Fitting a minibinder to a Megasphaera nucleotidyltransferase substrate-binding family protein

How does a small protein hold on to a surface that is partly oily and partly charged? Our target, a nucleotidyltransferase substrate-binding family protein from Megasphaera, presents a mostly helical site where tryptophan, proline and valine lie among polar and charged side chains. All structures and binding effects here are model predictions, and experiments might show something different.

The target sequence is: MGMSFEAFNASLTVLAQGADEDLNNLYIRNGIIRLFCKQFDAACDLFRSMLRQDGDALTVMGTAKEVIMAAYDSYSFVEEDVWLAMLEDRAGRNRQEPDSAVVWRIFSVYVPALQLLAVEATKKMYD

The starting binder, 64 residues long, is: DMTLEELEEQIYFSSRSLRRDAKAAAEAMAEDPDSPFTQLLVKAYQQAKAQFDELMKQYKEKAQ

In silico complex, binder last:
Amino acid sequence: MGMSFEAFNASLTVLAQGADEDLNNLYIRNGIIRLFCKQFDAACDLFRSMLRQDGDALTVMGTAKEVIMAAYDSYSFVEEDVWLAMLEDRAGRNRQEPDSAVVWRIFSVYVPALQLLAVEATKKMYD
Amino acid sequence: DMTLEELEEQIYFSSRSLRRDAKAAAEAMAEDPDSPFTQLLVKAYQQAKAQFDELMKQYKEKAQ
């Protein structure tokens, strides 16, 4: 978890600080969504690392959805519906919605879930 | 004053409450953004978010 976890935490801090920006600005919203997509990819890689350490070598080679399902099965803090919703927004499958709706979900639900992951991954690292 | 372990548990619990309040507020906003009921749900979400953010702040300070 070493360098990838440090990168995860650093980028999460930057993403979370985006809540203080002018969210009525189109360019700010697009930047936040881009940062979220990168953060989601980093979170999946973090899950892969955690699952590999716990002996789940086969599922970690799978898709983001398969990784989320394995993480849900392995870690009680992972709420499946939240992480699958992140995947839908990451994949751009909610394109008919305005960007403001996606940004609202990022700060209201996704950033807190990512911050919880950071807390739980820290616990696992220092055990 | 909470221990690190107590903060971790409260963050977990608060995250679940926040997720439920955020979903309820979003659904009410989509249906009728101007109703007093919707505004109560938004306020409940805002309070849950503030609680979660405060716990995260305390966690970061204590985890140093």

The binder meets the target with two helices. Mutations are always in the binder, and every residue numbered above 64 belongs to the target. Each round is judged against the template, meaning the best design so far.

We begin on the first helix with Glu8 to Leu. The glutamate rests against the target's Val119 and Lys123. Predicted binding is greatly reduced, and the binder can no longer be placed reliably. A purely hydrocarbon side chain may be a poor neighbor for the charged end of that lysine.

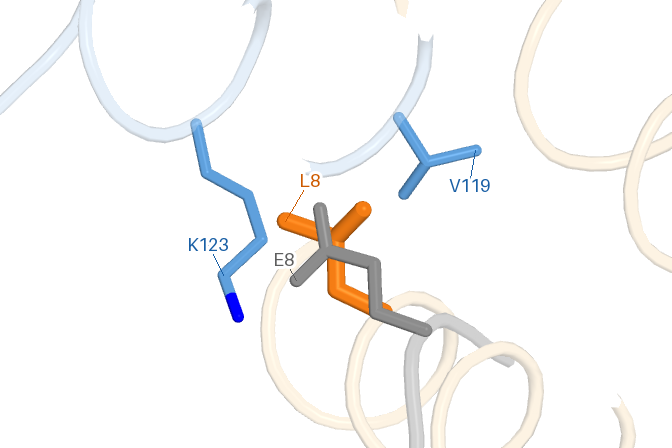
Glu8 to Leu beside Val119 and Lys123, with the old side chain gray, the new one orange and target residues blue. These views use one predicted model apiece and draw its polar contacts as dashes; the text counts only contacts that most of the models share.

Round two combines Glu8 to Asp, Ala22 to Phe and Ala26 to Ile. The glutamate touches Val119 and Lys123, while both alanines, farther along the first helix, lie against the target's Trp104. This design ranks far lower, with no dependable binding arrangement. Crowding at the tryptophan is plausible, but we cannot separate the three mutations.

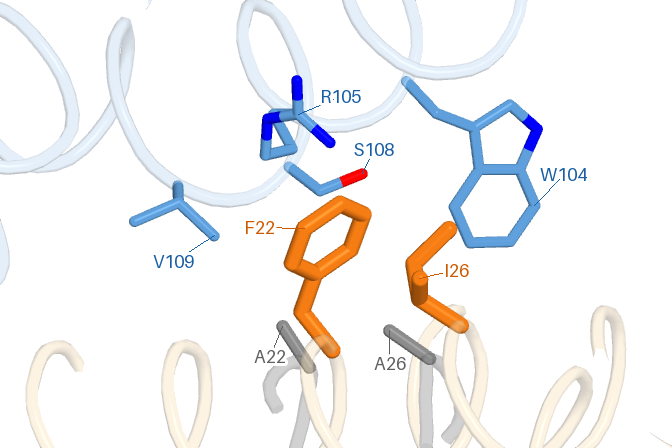
Ala22 to Phe and Ala26 to Ile, with target Trp104, Arg105, Ser108 and Val109.

Next come Ile11 to Met, Ala26 to Gly and Tyr59 to His. Ile11 grazes the target's Leu116 and Val119, Ala26 meets Trp104, and Tyr59, on the second helix, leans on Val119. Together the mutations are expected to hurt badly. The binder's placement becomes uncertain, leaving no contacts to tell us which is responsible.

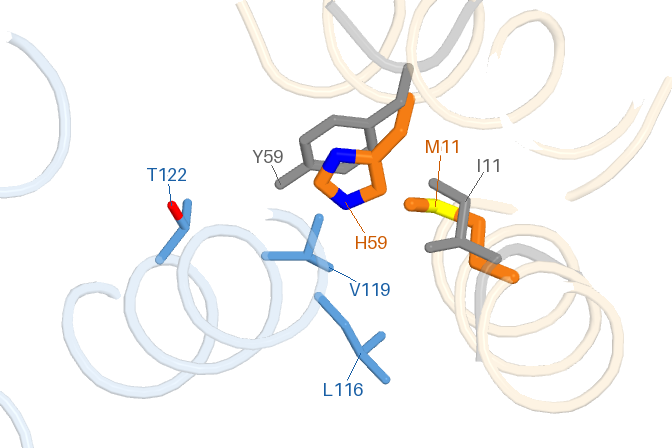
Tyr59 to His and Ile11 to Met, with target Leu116, Val119 and Thr122.

Round four changes Tyr45 to Asn on the second helix, where the tyrosine lies against the target's Trp104 and Ser108. Predicted binding is reduced. Asparagine only brushes those residues, probably because a short amide cannot cover the surface that an aromatic ring does.

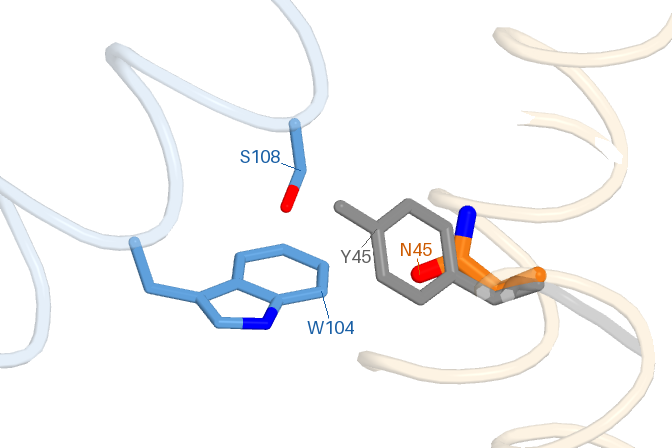
Tyr45 to Asn, with target Trp104 and Ser108.

In round five we change Glu8 to Ser, again replacing the side chain beside Val119 and Lys123. The design ranks higher and becomes the template. Serine gives up the valine but touches Lys123 and hydrogen bonds to it, while the binder's Met29 gains contact with Trp104. Either gain could contribute, and the contrast with leucine suggests that position 8 suits a polar group.

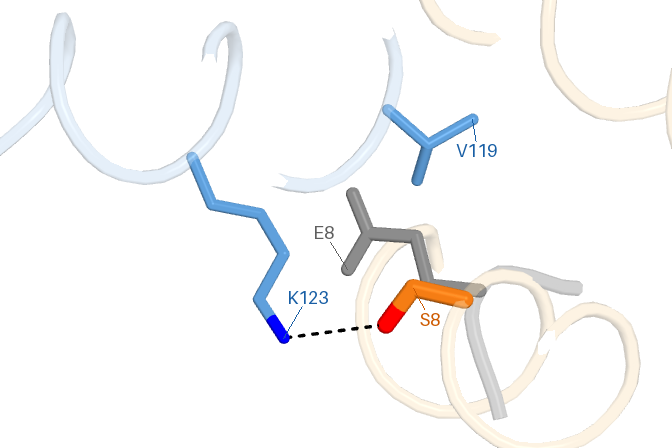
Glu8 to Ser, with target Val119 and Lys123.

Now take Ala26 to Gly alone, removing a methyl group that sits against the target's Trp104. Predicted binding is improved, and we carry the glycine forward. It makes only faint contact with the tryptophan, and the binder's Ala22 trades Trp104 for Ser108. Glycine usually costs a helix some stability, but here the extra room may let the helix settle better beside the large ring. Notice that its companions in round three may have hidden this benefit.

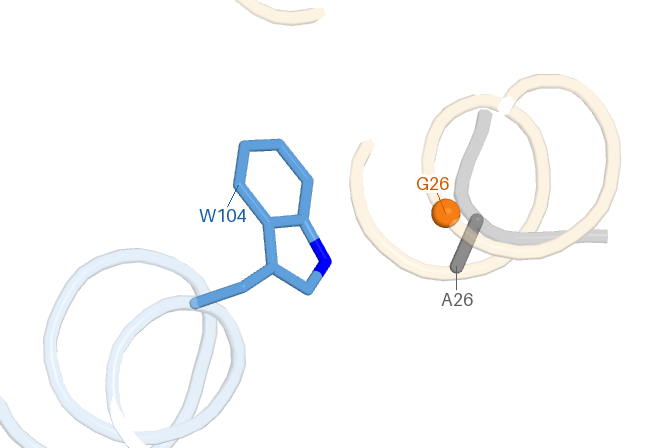
Ala26 to Gly, with target Trp104.

Round seven is Arg19 to Thr, on the first helix. The arginine forms salt bridges with the target's Glu79 and Asp81 in the starting design, but in this template it simply rests on Glu79 and Val82. Predicted binding is essentially unchanged, so the template stays. Threonine just skims Glu79, Val82 and Val109, which suggests that the arginine's contacts add little.

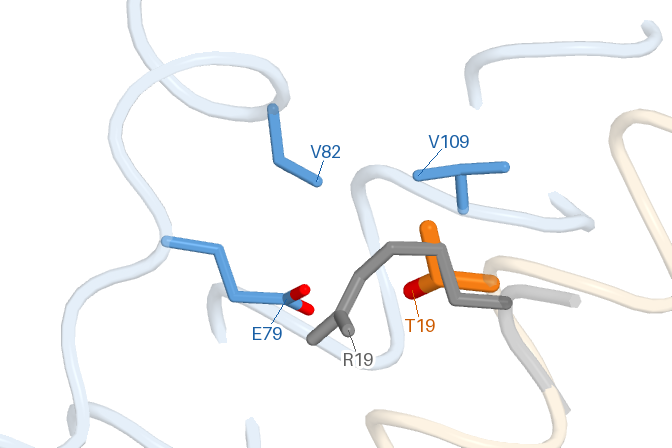
Arg19 to Thr, with target Glu79, Val82 and Val109.

We turn to Ala25 to Arg, at a first-helix position in light contact with the target's Trp104. The design ranks far lower, and no reliable complex emerges. There is probably too little room here for a long side chain.

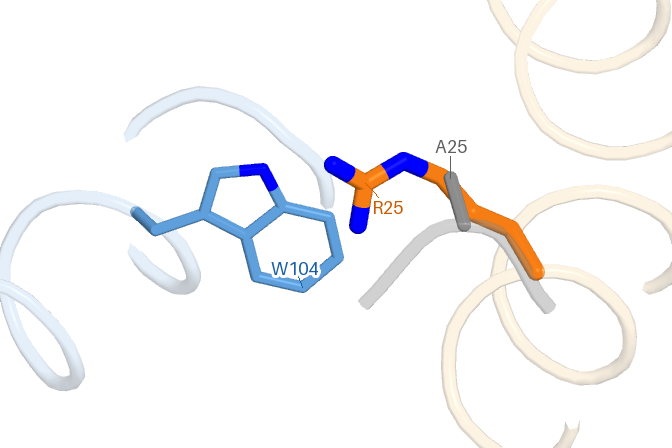
Ala25 to Arg, with target Trp104.

Round nine changes Met56 to Gln on the second helix, where methionine nestles against the target's Gln115 and Val119. Predicted binding is sharply reduced. The new glutamine makes only glancing contact with Gln115, Leu116 and Val119. The two side chains are similar in length, so polarity is the likely issue: an amide is costly to take out of water unless it finds hydrogen bond partners.

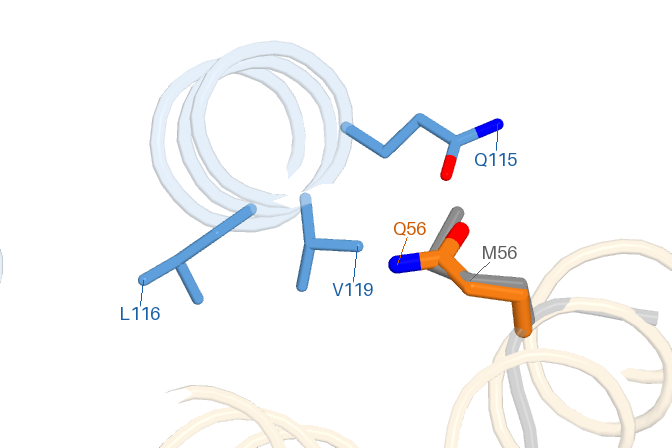
Met56 to Gln, with target Gln115, Leu116 and Val119.

Round ten brings together Arg19 to Thr, Leu40 to Lys and Met56 to Leu. The arginine touches Glu79 and Val82, the methionine touches Gln115 and Val119, and Leu40, on the second helix, has no lasting contact with the target. The combination is expected to help, and all three enter the template. Thr19 again skims Glu79, Val82 and Val109, Lys40 finds no regular partner, and Leu56 sits against Gln115. Since threonine alone is neutral, the gain may come from leucine's fit or from a lysine facing water, but neither is tested separately.

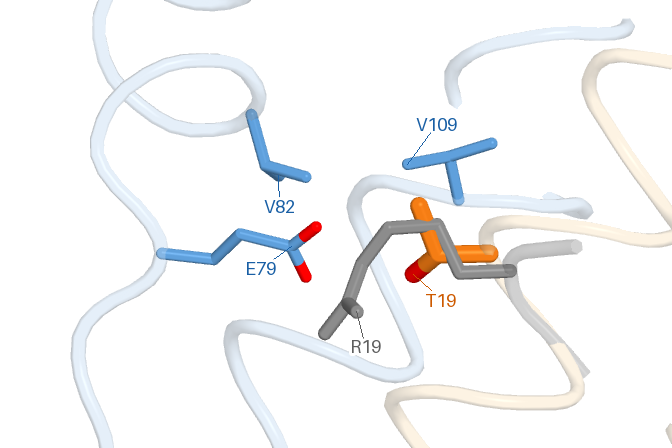
Arg19 to Thr, shown near target Glu79, Val82 and Val109.

Next is Tyr59 to Trp, enlarging the ring that leans on the target's Val119. The design ranks about level, and we keep tyrosine. Tryptophan holds Val119 and also reaches Thr122, while the backbone of the binder's Ala22 gains a hydrogen bond to Trp104. The contacts do not explain why these additions bring no benefit.

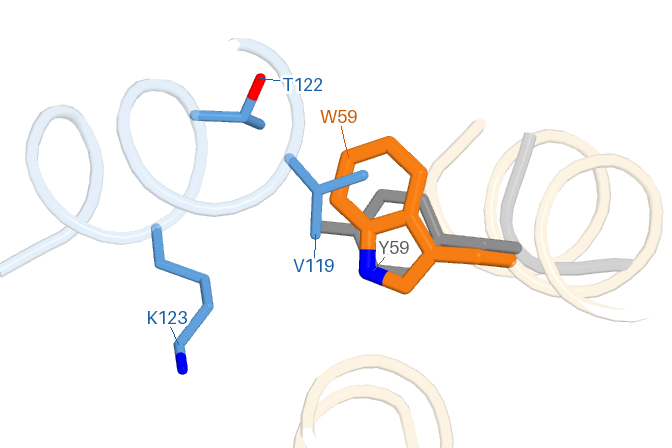
Tyr59 to Trp, with target Val119, Thr122 and Lys123.

Round twelve takes Ala25 to Phe, replacing the methyl group that grazes Trp104. This mutation is expected to hurt severely. Phenylalanine does lie against the tryptophan, but the binder's Ala22 loses Ser108 and its Met29 loses Trp104. The bulky ring seems to win its own contact by prying its neighbors away, which fits the result with arginine.

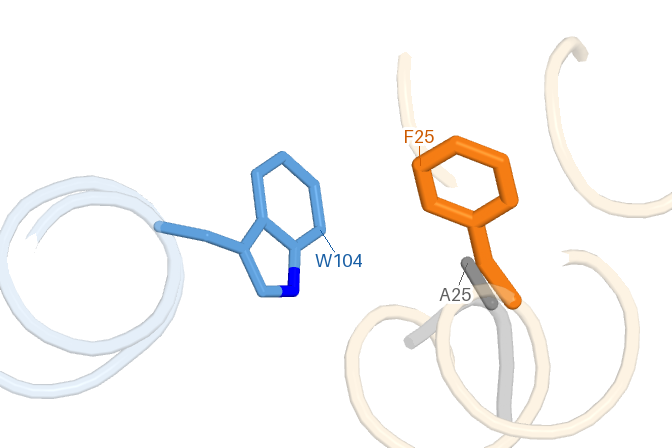
Ala25 to Phe, with target Trp104.

In round thirteen, Ser8 to Glu puts the original residue in place of the serine that hydrogen bonds to Lys123. Predicted binding hardly moves, and serine stays. Glutamate rests on Val119 and Lys123 as before, without the hydrogen bond. Serine's earlier advantage therefore appears to depend on the rest of the binder.

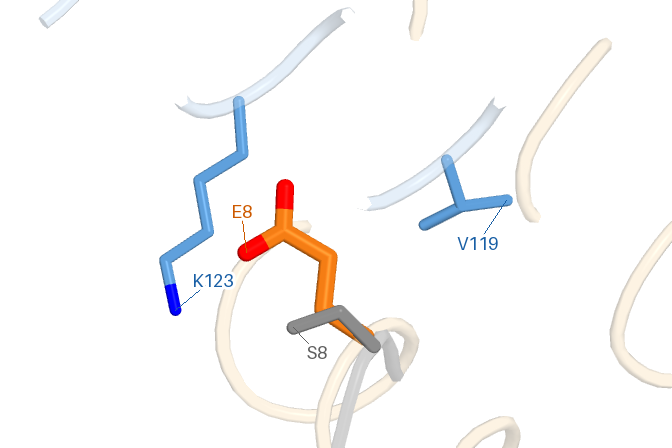
Ser8 to Glu, with target Val119 and Lys123.

We then change Tyr45 to Arg, replacing the ring that spans the target's Trp104 and Ser108. The design ranks far below the template. Arginine keeps Ser108 but loses the tryptophan. Taken with asparagine, this suggests that the aromatic contact with Trp104 is an important part of the interface.

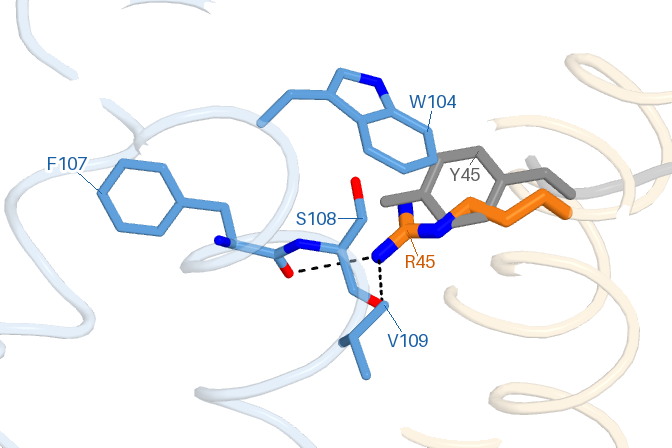
Tyr45 to Arg, with target Trp104, Phe107, Ser108 and Val109.

Round fifteen is Thr19 to Pro, where threonine lightly meets Glu79, Val82 and Val109. We see no real change in predicted binding, and threonine remains. Proline fits against both valines. Elsewhere in the binder, the Ala22 backbone hydrogen bonds to Trp104, Tyr45 hydrogen bonds to the Ser108 backbone, and Lys49 touches Pro112. Proline's tendency to strain a helix may offset these gains.

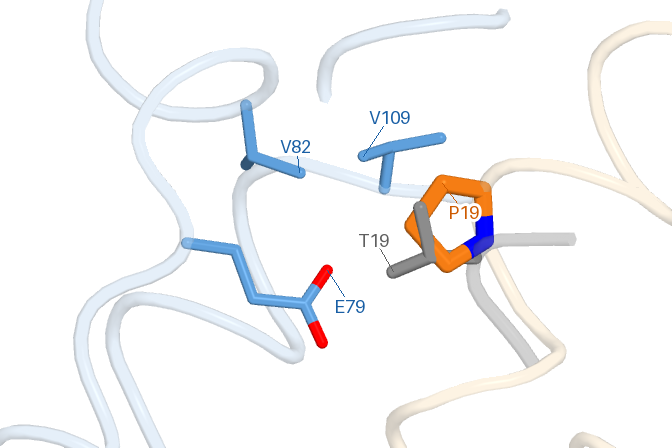
Thr19 to Pro, with target Glu79, Val82 and Val109.

Now consider Leu56 to Gln, replacing the leucine that sits against the target's Gln115. Predicted binding is greatly reduced. The new side chain keeps no consistent contact, and the binder shifts on the target. Glutamine has now fared poorly against both methionine and leucine, pointing to a preference for a hydrophobic residue.

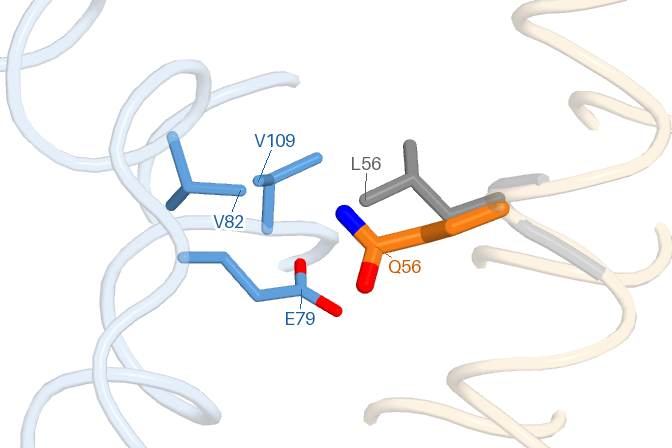
Leu56 to Gln, with the old binder laid onto the new pose and target Glu79, Val82 and Val109 drawn.

Round seventeen changes Lys60 to Gln, at a second-helix position without a regular target partner. The ranking is about the same, and the template keeps lysine. Glutamine finds no partner either, which probably explains the indifference.

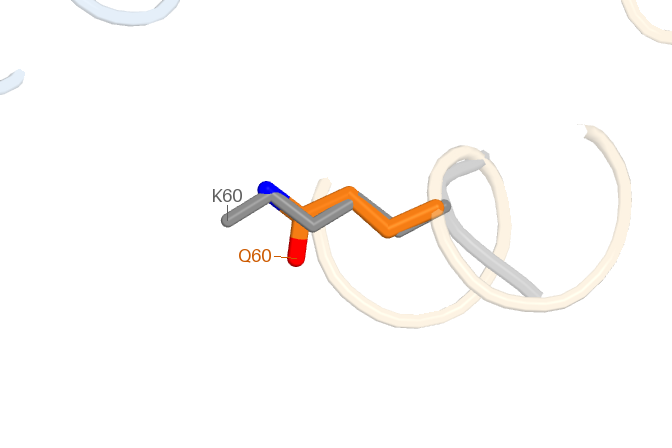
Lys60 to Gln, with no target residue close enough to draw.

Round eighteen combines Ser8 to Glu, Ser14 to Leu and Ala25 to Val, all on the first helix. Ser8 hydrogen bonds to Lys123, Ser14 has no persistent target contact, and Ala25 grazes Trp104. The design ranks much lower. Glu8 meets Val119 and Lys123, Leu14 remains unengaged, and Val25 presses on Trp104. The binder's Tyr45 gains a hydrogen bond to the Ser108 backbone, but Met29 loses the tryptophan. That echo of phenylalanine makes valine the leading suspect, although we cannot rule out Leu14.

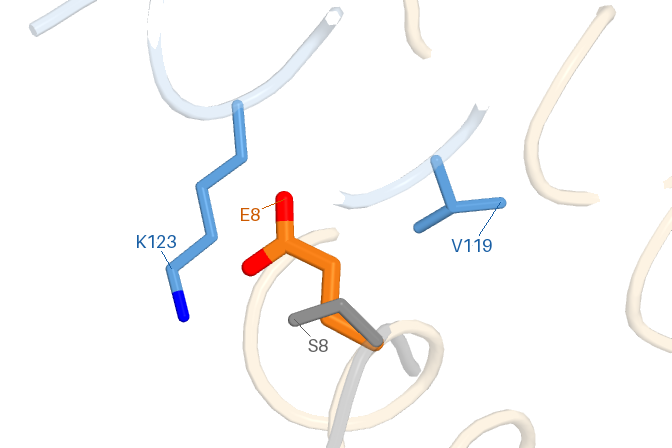
Ser8 to Glu, shown near target Val119 and Lys123.

The best design overall is the template from round ten, which ranks far higher than the start and has a confidently predicted interface. It carries Glu8 to Ser, Arg19 to Thr, Ala26 to Gly, Leu40 to Lys and Met56 to Leu.

Its sequence is: DMTLEELSEQIYFSSRSLTRDAKAAGEAMAEDPDSPFTQKLVKAYQQAKAQFDELLKQYKEKAQ

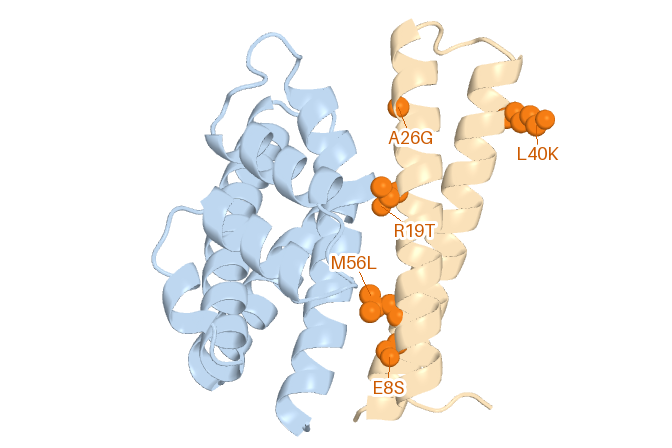
The whole final complex, with the target pale blue, the binder pale orange and side chains that differ from the start as orange spheres.

So what does this target want from a binder? Around its Trp104 and Ser108, the predictions favor an aromatic Tyr45, with Met29 reaching the tryptophan and small residues nearby: alanine at 25, glycine at 26 and, less certainly, alanine at 22. Toward its Gln115 and Val119, they favor a hydrophobic residue at 56 and accept tyrosine or tryptophan at 59. Beside its Lys123, they favor a polar residue at 8, either serine or glutamate.

The rest of the modelled interface is untested by mutation: the binder's Tyr12 against Phe77 and Leu116, its Leu18 against Pro112, and its Phe52 against Pro112 and Gln115. Positions 19 and 60 appear tolerant. The predictions argue against leucine at 8, glutamine at 56, losing the ring at 45, and adding bulk at 25, even when that bulk makes a contact of its own.